User: Profilin from Pseudomonas ends in a phenylalanine, and this nanobody gathers several side chains around it. How does it hold the site?

Target: MNTWQSYVDLNLVGAGLEHAAILGYDGQVWACSAGFAPSLEEITVLHSLFDLPLSALRYGFILDRRKYFTLYVNAHGLLGRRGSRGCVCIKTPEELVIGVYNEELHGSKALKIVETFTDYLRILSF

Starting nanobody: DVQLVESGGGVVQPGGSLRLSCVASGYTSSIYAMGWYRQAPGKEREKVAHITAYGRINYADSAKGRFTISRDESKNTVYLQMNSLRPEDTAAYYCRARTSRSPFHYWGQGTLVTVSS

Modelled complex:
């Protein structure tokens, strides 16, 4: 019943995100909303930026062929902006969760959606 | 789905060693993490160690320096080498696995470790 895809569809996209994905640290896509297709190269770079905050802030990053300017980065979270649209990327101990929002949803609400879900994942982790 | 079977438990004197094994069967290609938990009588189940498919290892403070987790190259078997055992290590030891299909964890039936003089 509770697959990774059901969480993407119900808890992430269903809560208002335009797109969402849940990834393992090996770069494997465990679940992803339709029409959102970040490449392995993009995911690999994104993972590295959590440990390279100055590079993230200086150069931004790409997801699904869209360039984002980095608004905020630390070891666990990376927030990107592209005009009135953006993304929220949050690491848990074993997963990376990406949420993409459009102009119909404020970035602060998008952040809360992804944070609420990742807080739940932390309860389920090893 | 995934089945986990532990082995290697037994009775040992303080200071002794045991090696626990956990063999996974079923849909094992989806496993991305395996680990060991333990539960002493009257205590909450607690993590001992885990290892991911990509090689990251984590130990609980109580296990550091005395216990070693490892896996074989197929990633179907995880081991826990326990050295310098103490009476407080007496517990049922459980194998735990998590898959890329869902956030649910799989548990083995447990193997008993008794450390007594």
């Amino acid at each position: 019943m509770n697959t990774w895809q059901s969480y993407v569809d119900l808890n992430l996209v269903g809560a208002g995100l335009e797109h969402a994905a849940i990834l393992g640290y090996d770069g494997q896509v465990w679940a992803c909303s339709a029409g959102f297709a970040p490449s392995l190269e993009e995911i690999t770079v994104l993972h590295s930026l959590f440990d390279l905050p100055l590079s993230a802030l200086r150069y931004g990053f790409i997801l699904d062929r869209r360039k984002y300017f980095t608004l905020y980065v630390n070891a666990h979270g990376l927030l990107g902006r592209r005009g009135s649209r953006g993304c929220v990327c949050i690491k848990t101990p074993e997963e990376l969760v990406i949420g993409v929002y459009n102009e119909e949803l404020h970035g602060s609400k998008a952040l809360k959606i992804v944070e609420t879900f990742t807080d739940y994942l932390r309860i389920l982790s090893f | 789905d995934v089945q986990l079977v532990e082995s290697g438990g037994g009775v040992v004197q303080p200071g002794g060693s045991l090696r626990l094994s956990c063999v996974a069967s079923g849909y094992t290609s989806s496993i991305y993490a395996m680990g060991w938990y333990r539960q002493a009588p009257g205590k909450e189940r607690e993590k001992v160690a885990h290892i991911t498919a990509y090689g990251r290892i984590n130990y609980a403070d109580s296990a550091k320096g005395r216990f070693t987790i490892s896996r074989d190259e197929s990633k179907n078997t995880v081991y826990l080498q326990m050295n310098s055992l103490r009476p407080e290590d007496t517990a049922a030891y459980y194998c735990r696995a998590r898959t890329s299909r869902s956030p649910f964890h799989y548990w083995g039936q447990g193997t008993l470790v008794t450390v007594s003089s």

Reply: Every structure and outcome here is computed, not measured. Numbering is sequential along each chain. Binder A33, Y37, H50, R96, R98 and H105 surround that target residue, F126. Binder R98 also forms salt bridges with target E94 and E95, while the CDR3 loop runs past target W4.

User: Take Y54N+R96Q+R101D+S102A as the first step. Binder Y54 touches target Y25 and D26, R96 meets F126, R101 pairs backbones with W4, and S102 grazes N2 through W4. How does binding respond?

Reply: Predicted binding suffers, and no reliable pose emerges. Removing two positive charges and an aromatic ring may contribute, but the swaps can't be separated.

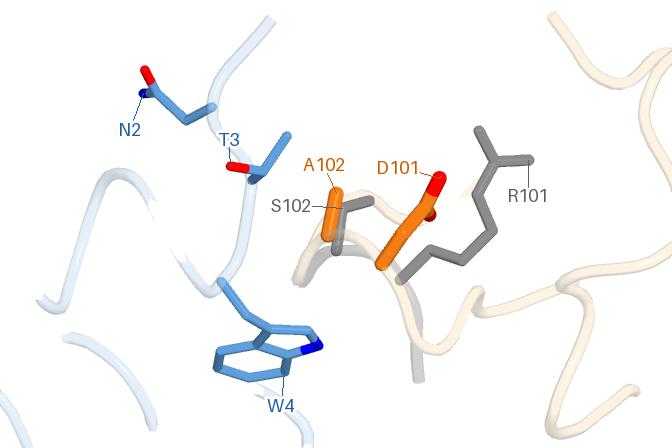
R101D+S102A near target N2, T3 and W4, with old side chains gray, new ones orange and target residues blue. Each close-up shows one of several predicted models, with close polar atoms joined by dashes; the discussion ignores those that don't recur across predictions.

User: Binder S100 lies against target W30, its backbone hydrogen-bonding to W4. Does S100N mature affinity?

Reply: Yes, in the prediction, and it becomes the current lead. N100 keeps W30 and hydrogen-bonds to target Q28, probably because its amide reaches farther than serine's hydroxyl. Binder S102 gains a bond to target N2's backbone.

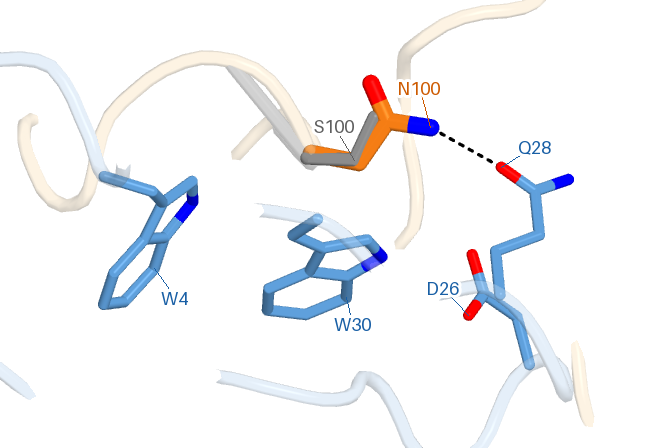
S100N near target Q28 and W30.

User: What's the verdict on G35L+N100E+S102D+F104L? Binder G35 skims target F126, N100 and S102 make those new bonds, and F104 touches N2 and L124.

Reply: Unfavorable: much weaker predicted binding, with no dependable pose. Added acids near target D26 or bulk near F126 could be responsible.

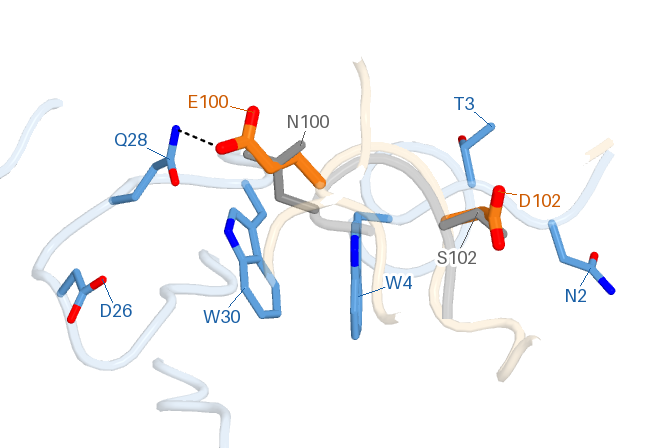
N100E+S102D near target N2, D26 and W30.

User: Imagine changing only binder R96, which rests on target F126. How would R96Y compare?

Reply: Expected affinity is far lower, and the pose becomes uncertain. Arginine's flexibility and charge plausibly suit the terminal ring and its carboxylate better than a rigid, neutral tyrosine does.

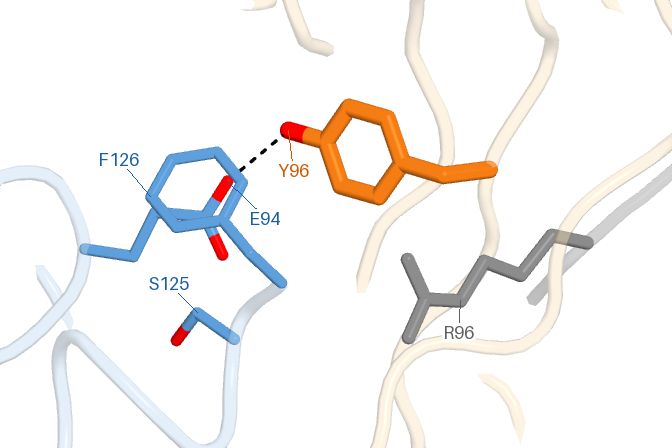
R96Y near target F126.

User: Binder S102 bonds to target N2's backbone. What effect does S102L have?

Reply: Predicted binding suffers badly, leaving no convincing pose. Leucine lacks the hydroxyl, which may matter in this version of the loop.

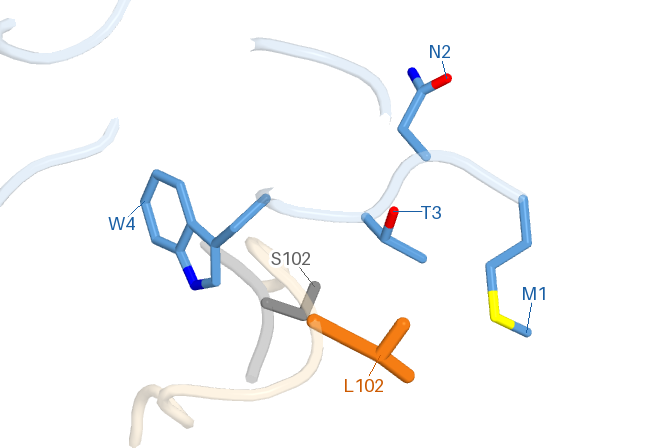
S102L near target M1 through W4.

User: Would H50A+R96L+N100Y+S102V mature affinity? Binder H50 and R96 flank target F126, N100 meets Q28 and W30, and S102 holds N2.

Reply: No, modelled affinity erodes sharply, with no settled pose. Disturbing both the F126 pocket and the loop's hydrogen bonds may be too much.

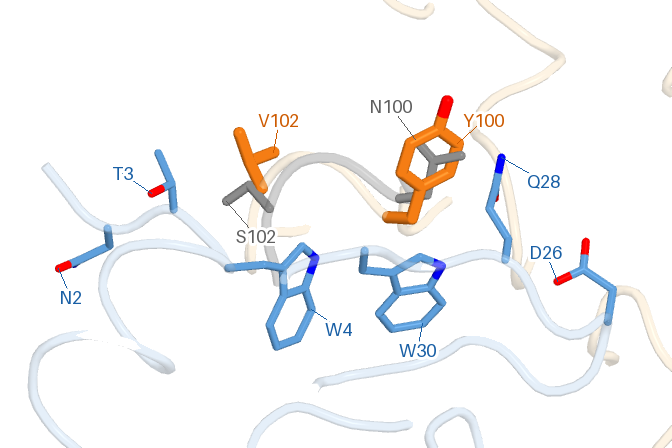
N100Y+S102V near target N2, Q28 and W30.

User: And the verdict on G35I+Y54G+P103Y+F104L? Binder G35 borders target F126, Y54 touches Y25, P103 nestles against W4, Y7 and L124, and F104 meets N2 and L124.

Reply: Unfavorable: predicted binding is far weaker and the placement unreliable. Proline's compact ring may both brace the loop and fit that hydrophobic patch, though no swap is isolated.

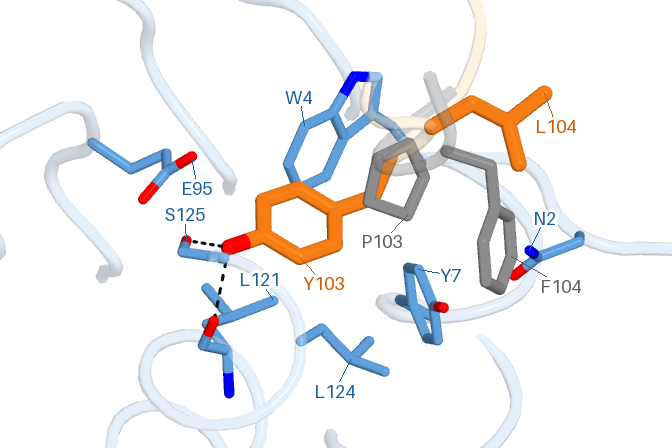
P103Y+F104L near target W4, Y7 and L124.

User: Suppose we make Y32I+Y54G+N100R+H105P. Binder Y32 meets target W30 and bonds to E94 and E95, Y54 touches Y25, and N100 meets Q28 and W30. H105 bonds to L124's backbone beside F126. How does affinity compare?

Reply: It is predicted to be much lower, with no trustworthy pose. Several hydrogen-bonding groups go at once, so the cause stays open.

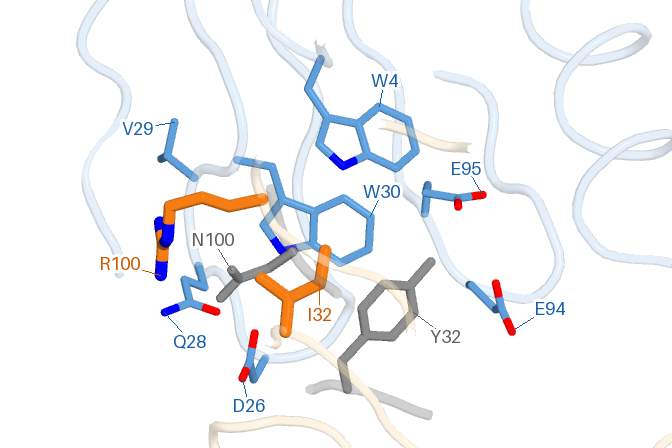
Y32I+N100R near target Q28, W30, E94 and E95.

User: Binder A33 touches target F126, and M34 only brushes it. What does A33V+M34I do?

Reply: Predicted binding improves greatly, making this the current lead. Both positions keep their contacts, but binder Y32 trades its side-chain bonds with target E94 and E95 for G24, D26 and Y25's backbone. Binder R56 loses its bond to target P93. Valine may fill the space by F126 better, or the two branched residues may reshape CDR1.

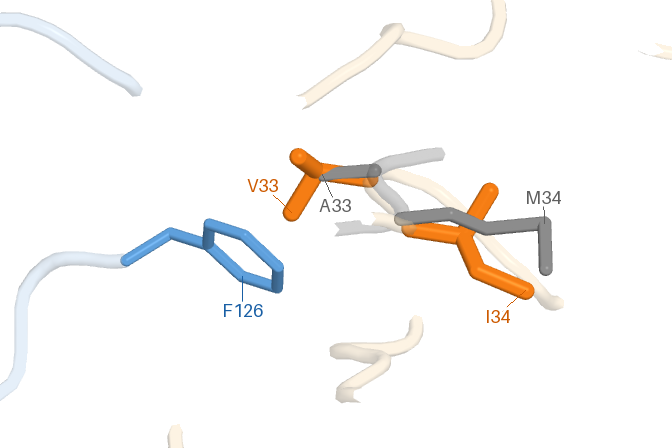
A33V+M34I near target F126.

User: Is H50F+R96H+R98Y+N100Y affinity-maturing? Binder H50 and R96 contact target F126, R98 pairs with E94 and E95, and N100 now meets W4 and W30.

Reply: No, computed affinity falls steeply, and the nanobody docks differently. F50 lands on target L40, E41 and T44, Y98 on E42 and I62, and Y100 on Y59, while H96 finds no stable partner. Losing both arginines plausibly unmoors it from the original site.

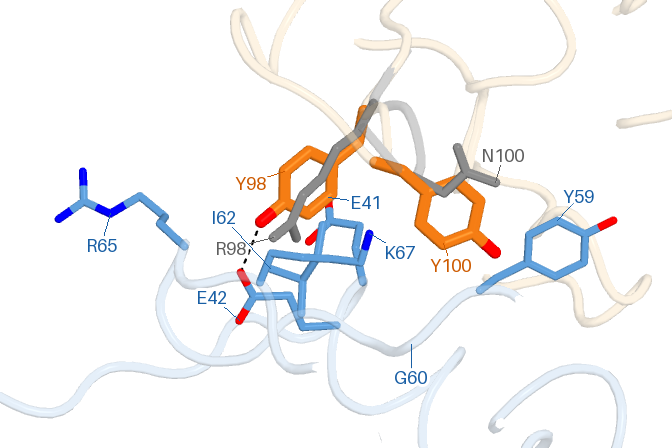
R98Y+N100Y near target E42, Y59 and I62, with the old binder overlaid on the new pose.

User: What's the verdict on N100L+H105T? Binder N100 has those same contacts, and H105 holds target L124's backbone and F126.

Reply: Unfavorable: far weaker predicted binding. L100 keeps both contacts, but T105 drops the bond and hardly reaches F126. Binder Y32 also leaves target G24 through D26. Those losses seem to outweigh new contacts, including a salt bridge from binder R56 to target D26.

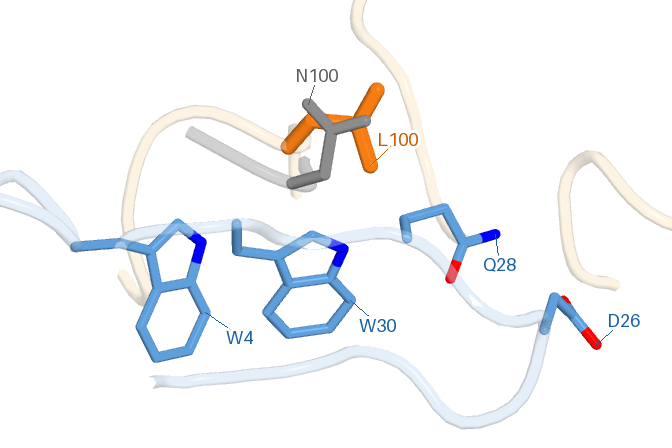
N100L near target W4 and W30.

User: Picture the current lead with Y32T+S102V. Binder Y32 spans target G24 through D26, W30 and E94, and S102 now touches M1. How would it compare?

Reply: Expected affinity is far lower, without a credible pose. Threonine can't cover tyrosine's footprint, though either swap could be responsible.

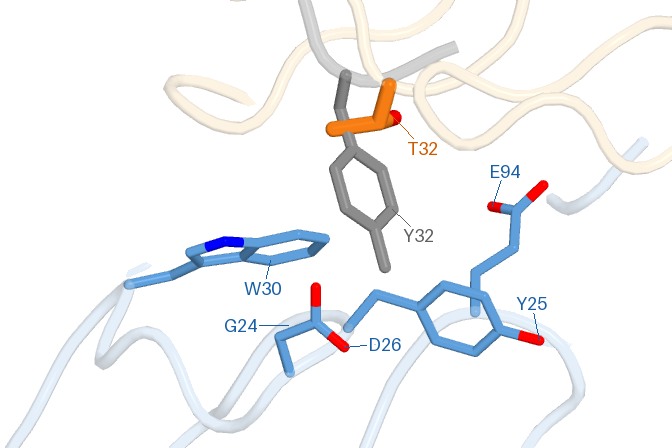
Y32T near target Y25, W30 and E94.

User: What effect does Y54G+S102V have? Binder Y54 leans on target Y25 and D26, and S102 on M1.

Reply: Predicted binding suffers heavily, with no clear placement. Glycine removes aromatic packing, but the valine shared with the previous step is also suspect.

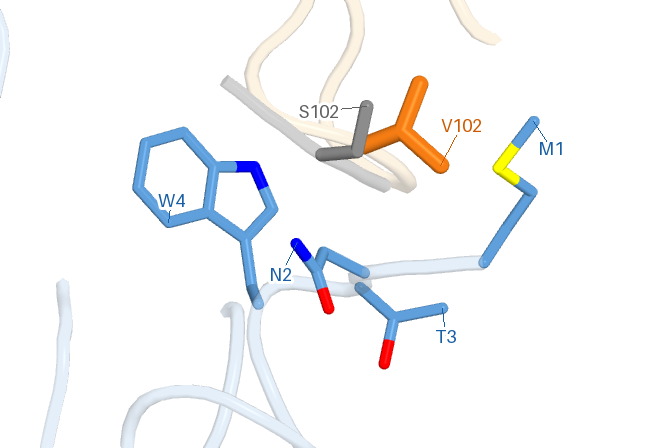
S102V near target M1 through W4.

User: Does S102V alone, at that contact with target M1, mature affinity?

Reply: No, predicted affinity erodes severely and the pose is unresolved. Valine suffices to upset this lead, perhaps by altering the loop's shape, so the previous two steps say little about their other swaps.

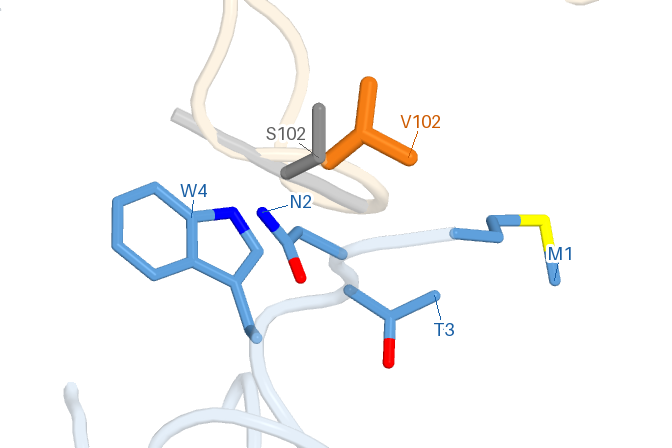
S102V alone near target M1 through W4.

User: What's the verdict on Y32T+S102V+F104E+H105P? Binder Y32 spans the patch around target W30, S102 and F104 touch M1, and H105 holds L124 and F126.

Reply: Favorable: much stronger predicted binding, and it becomes the current lead. E104 hydrogen-bonds to target Y7 and Y120, whose hydroxyls suit a carboxylate. T32 keeps only W30, V102 grazes N2 through W4, and P105 skims L124. Binder R96 now bonds to target L124's backbone, and T99 replaces N100 in bonding to W4.

Since Y32T+S102V fares badly by itself, the rescue comes from adding F104E+H105P. New bonds and a proline-stiffened loop may both help.

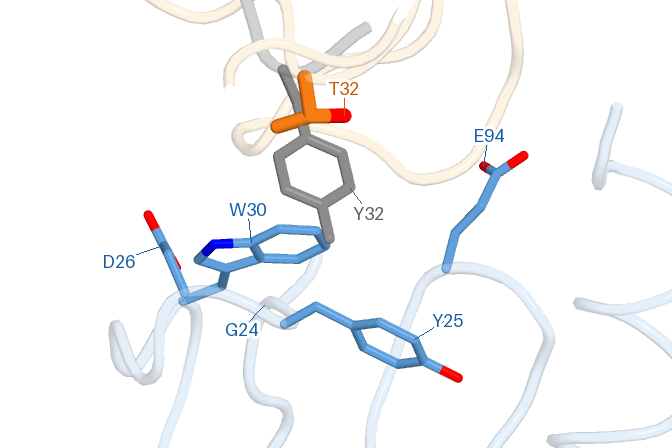
Y32T near target Y25, W30 and E94.

User: Imagine R98N+R101L. Binder R98 bridges target E94 and E95 and touches L124, while R101 pairs backbones with W4. How would affinity compare?

Reply: It is modelled as far lower, with no firm pose. Asparagine lacks the charge and reach for those glutamates, a likely cause, though R101L may contribute.

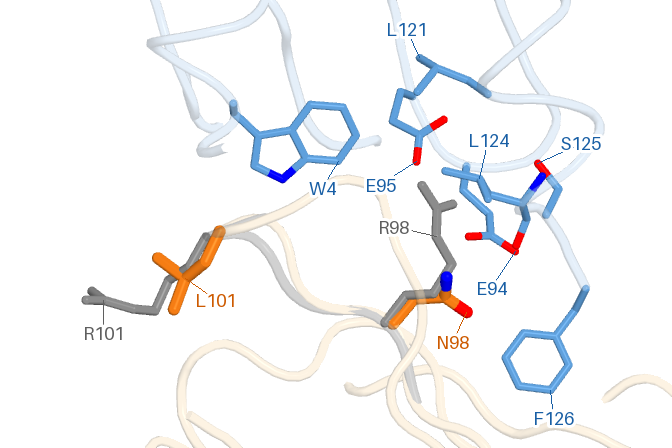
R98N+R101L near target W4, E94 and E95, overlaid on the earlier design's pose.

User: Binder V102 only brushes target N2 through W4. What does V102I do?

Reply: Predicted binding is essentially unaltered, so the current lead keeps valine. I102 touches target M1 and makes a backbone bond to W4. These bring no evident gain, though this loop apparently tolerates either branched residue.

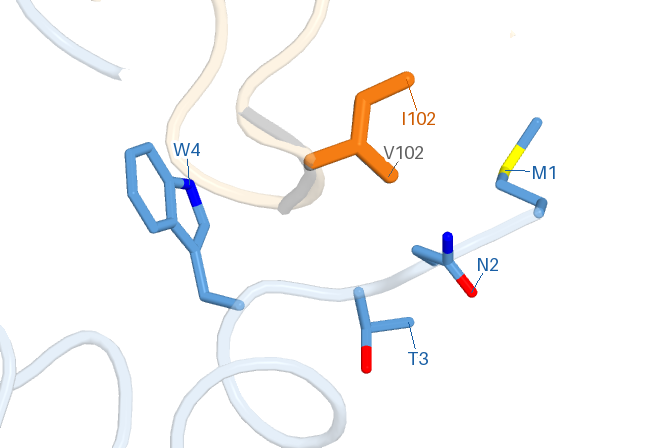
V102I near target M1 and W4.

User: Would T32I+T52N+N100S+E104D mature affinity? Binder T32 and N100 touch target W30, T52 has no consistent partner, and E104 bonds to Y7 and Y120.

Reply: No, predicted affinity drops markedly. I32 adds target E94, S100 adds a backbone bond to W4, and N52 stays unengaged. But D104 reaches only Y120, and binder R101 loses its pairing with W4. The shorter acid may be partly responsible.

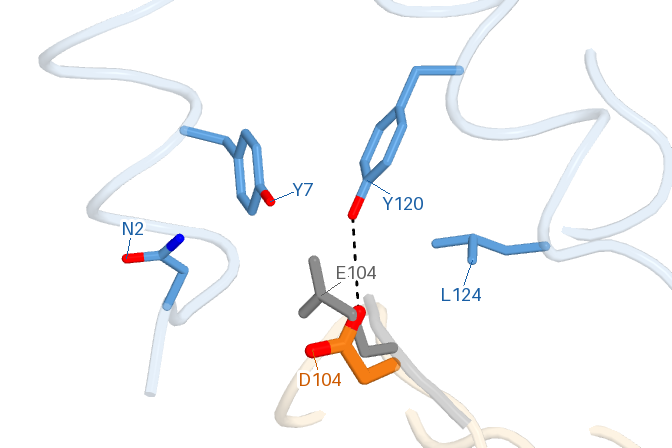
E104D near target Y7 and Y120.

User: Which design comes out best?

Reply: The one carrying Y32T+A33V+M34I+S100N+S102V+F104E+H105P. Its modelled interface is confident, and its predicted binding far exceeds the starting nanobody's.

Final nanobody: DVQLVESGGGVVQPGGSLRLSCVASGYTSSITVIGWYRQAPGKEREKVAHITAYGRINYADSAKGRFTISRDESKNTVYLQMNSLRPEDTAAYYCRARTNRVPEPYWGQGTLVTVSS

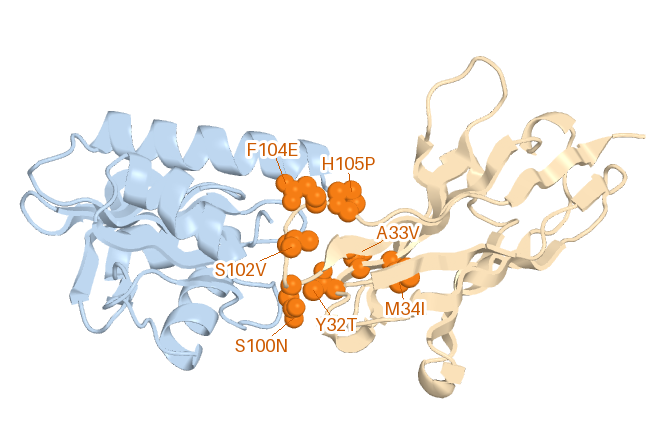
The final complex, target pale blue and binder pale orange, with changed side chains as orange spheres.

User: What does this target want from a binder?

Reply: The predictions favor enclosing target F126 with binder V33, Y37, K47, H50 and R96, with I34 alongside. They favor long, positive side chains at binder 96 and 98, the latter facing target E94 and E95. Target W4 takes backbone bonds from binder T99 and R101, plus packing from compact P103. Target W30 sits against binder T32 and N100, and a glutamate at binder 104 reaches both target Y7 and Y120.

They disfavor tyrosine at binder 96 and, less certainly because those swaps come in groups, removing R98's charge or shortening E104. Avoid transferring swaps without their context: valine at binder 102 is predicted to hurt alone, yet belongs to the best design alongside T32, E104 and P105.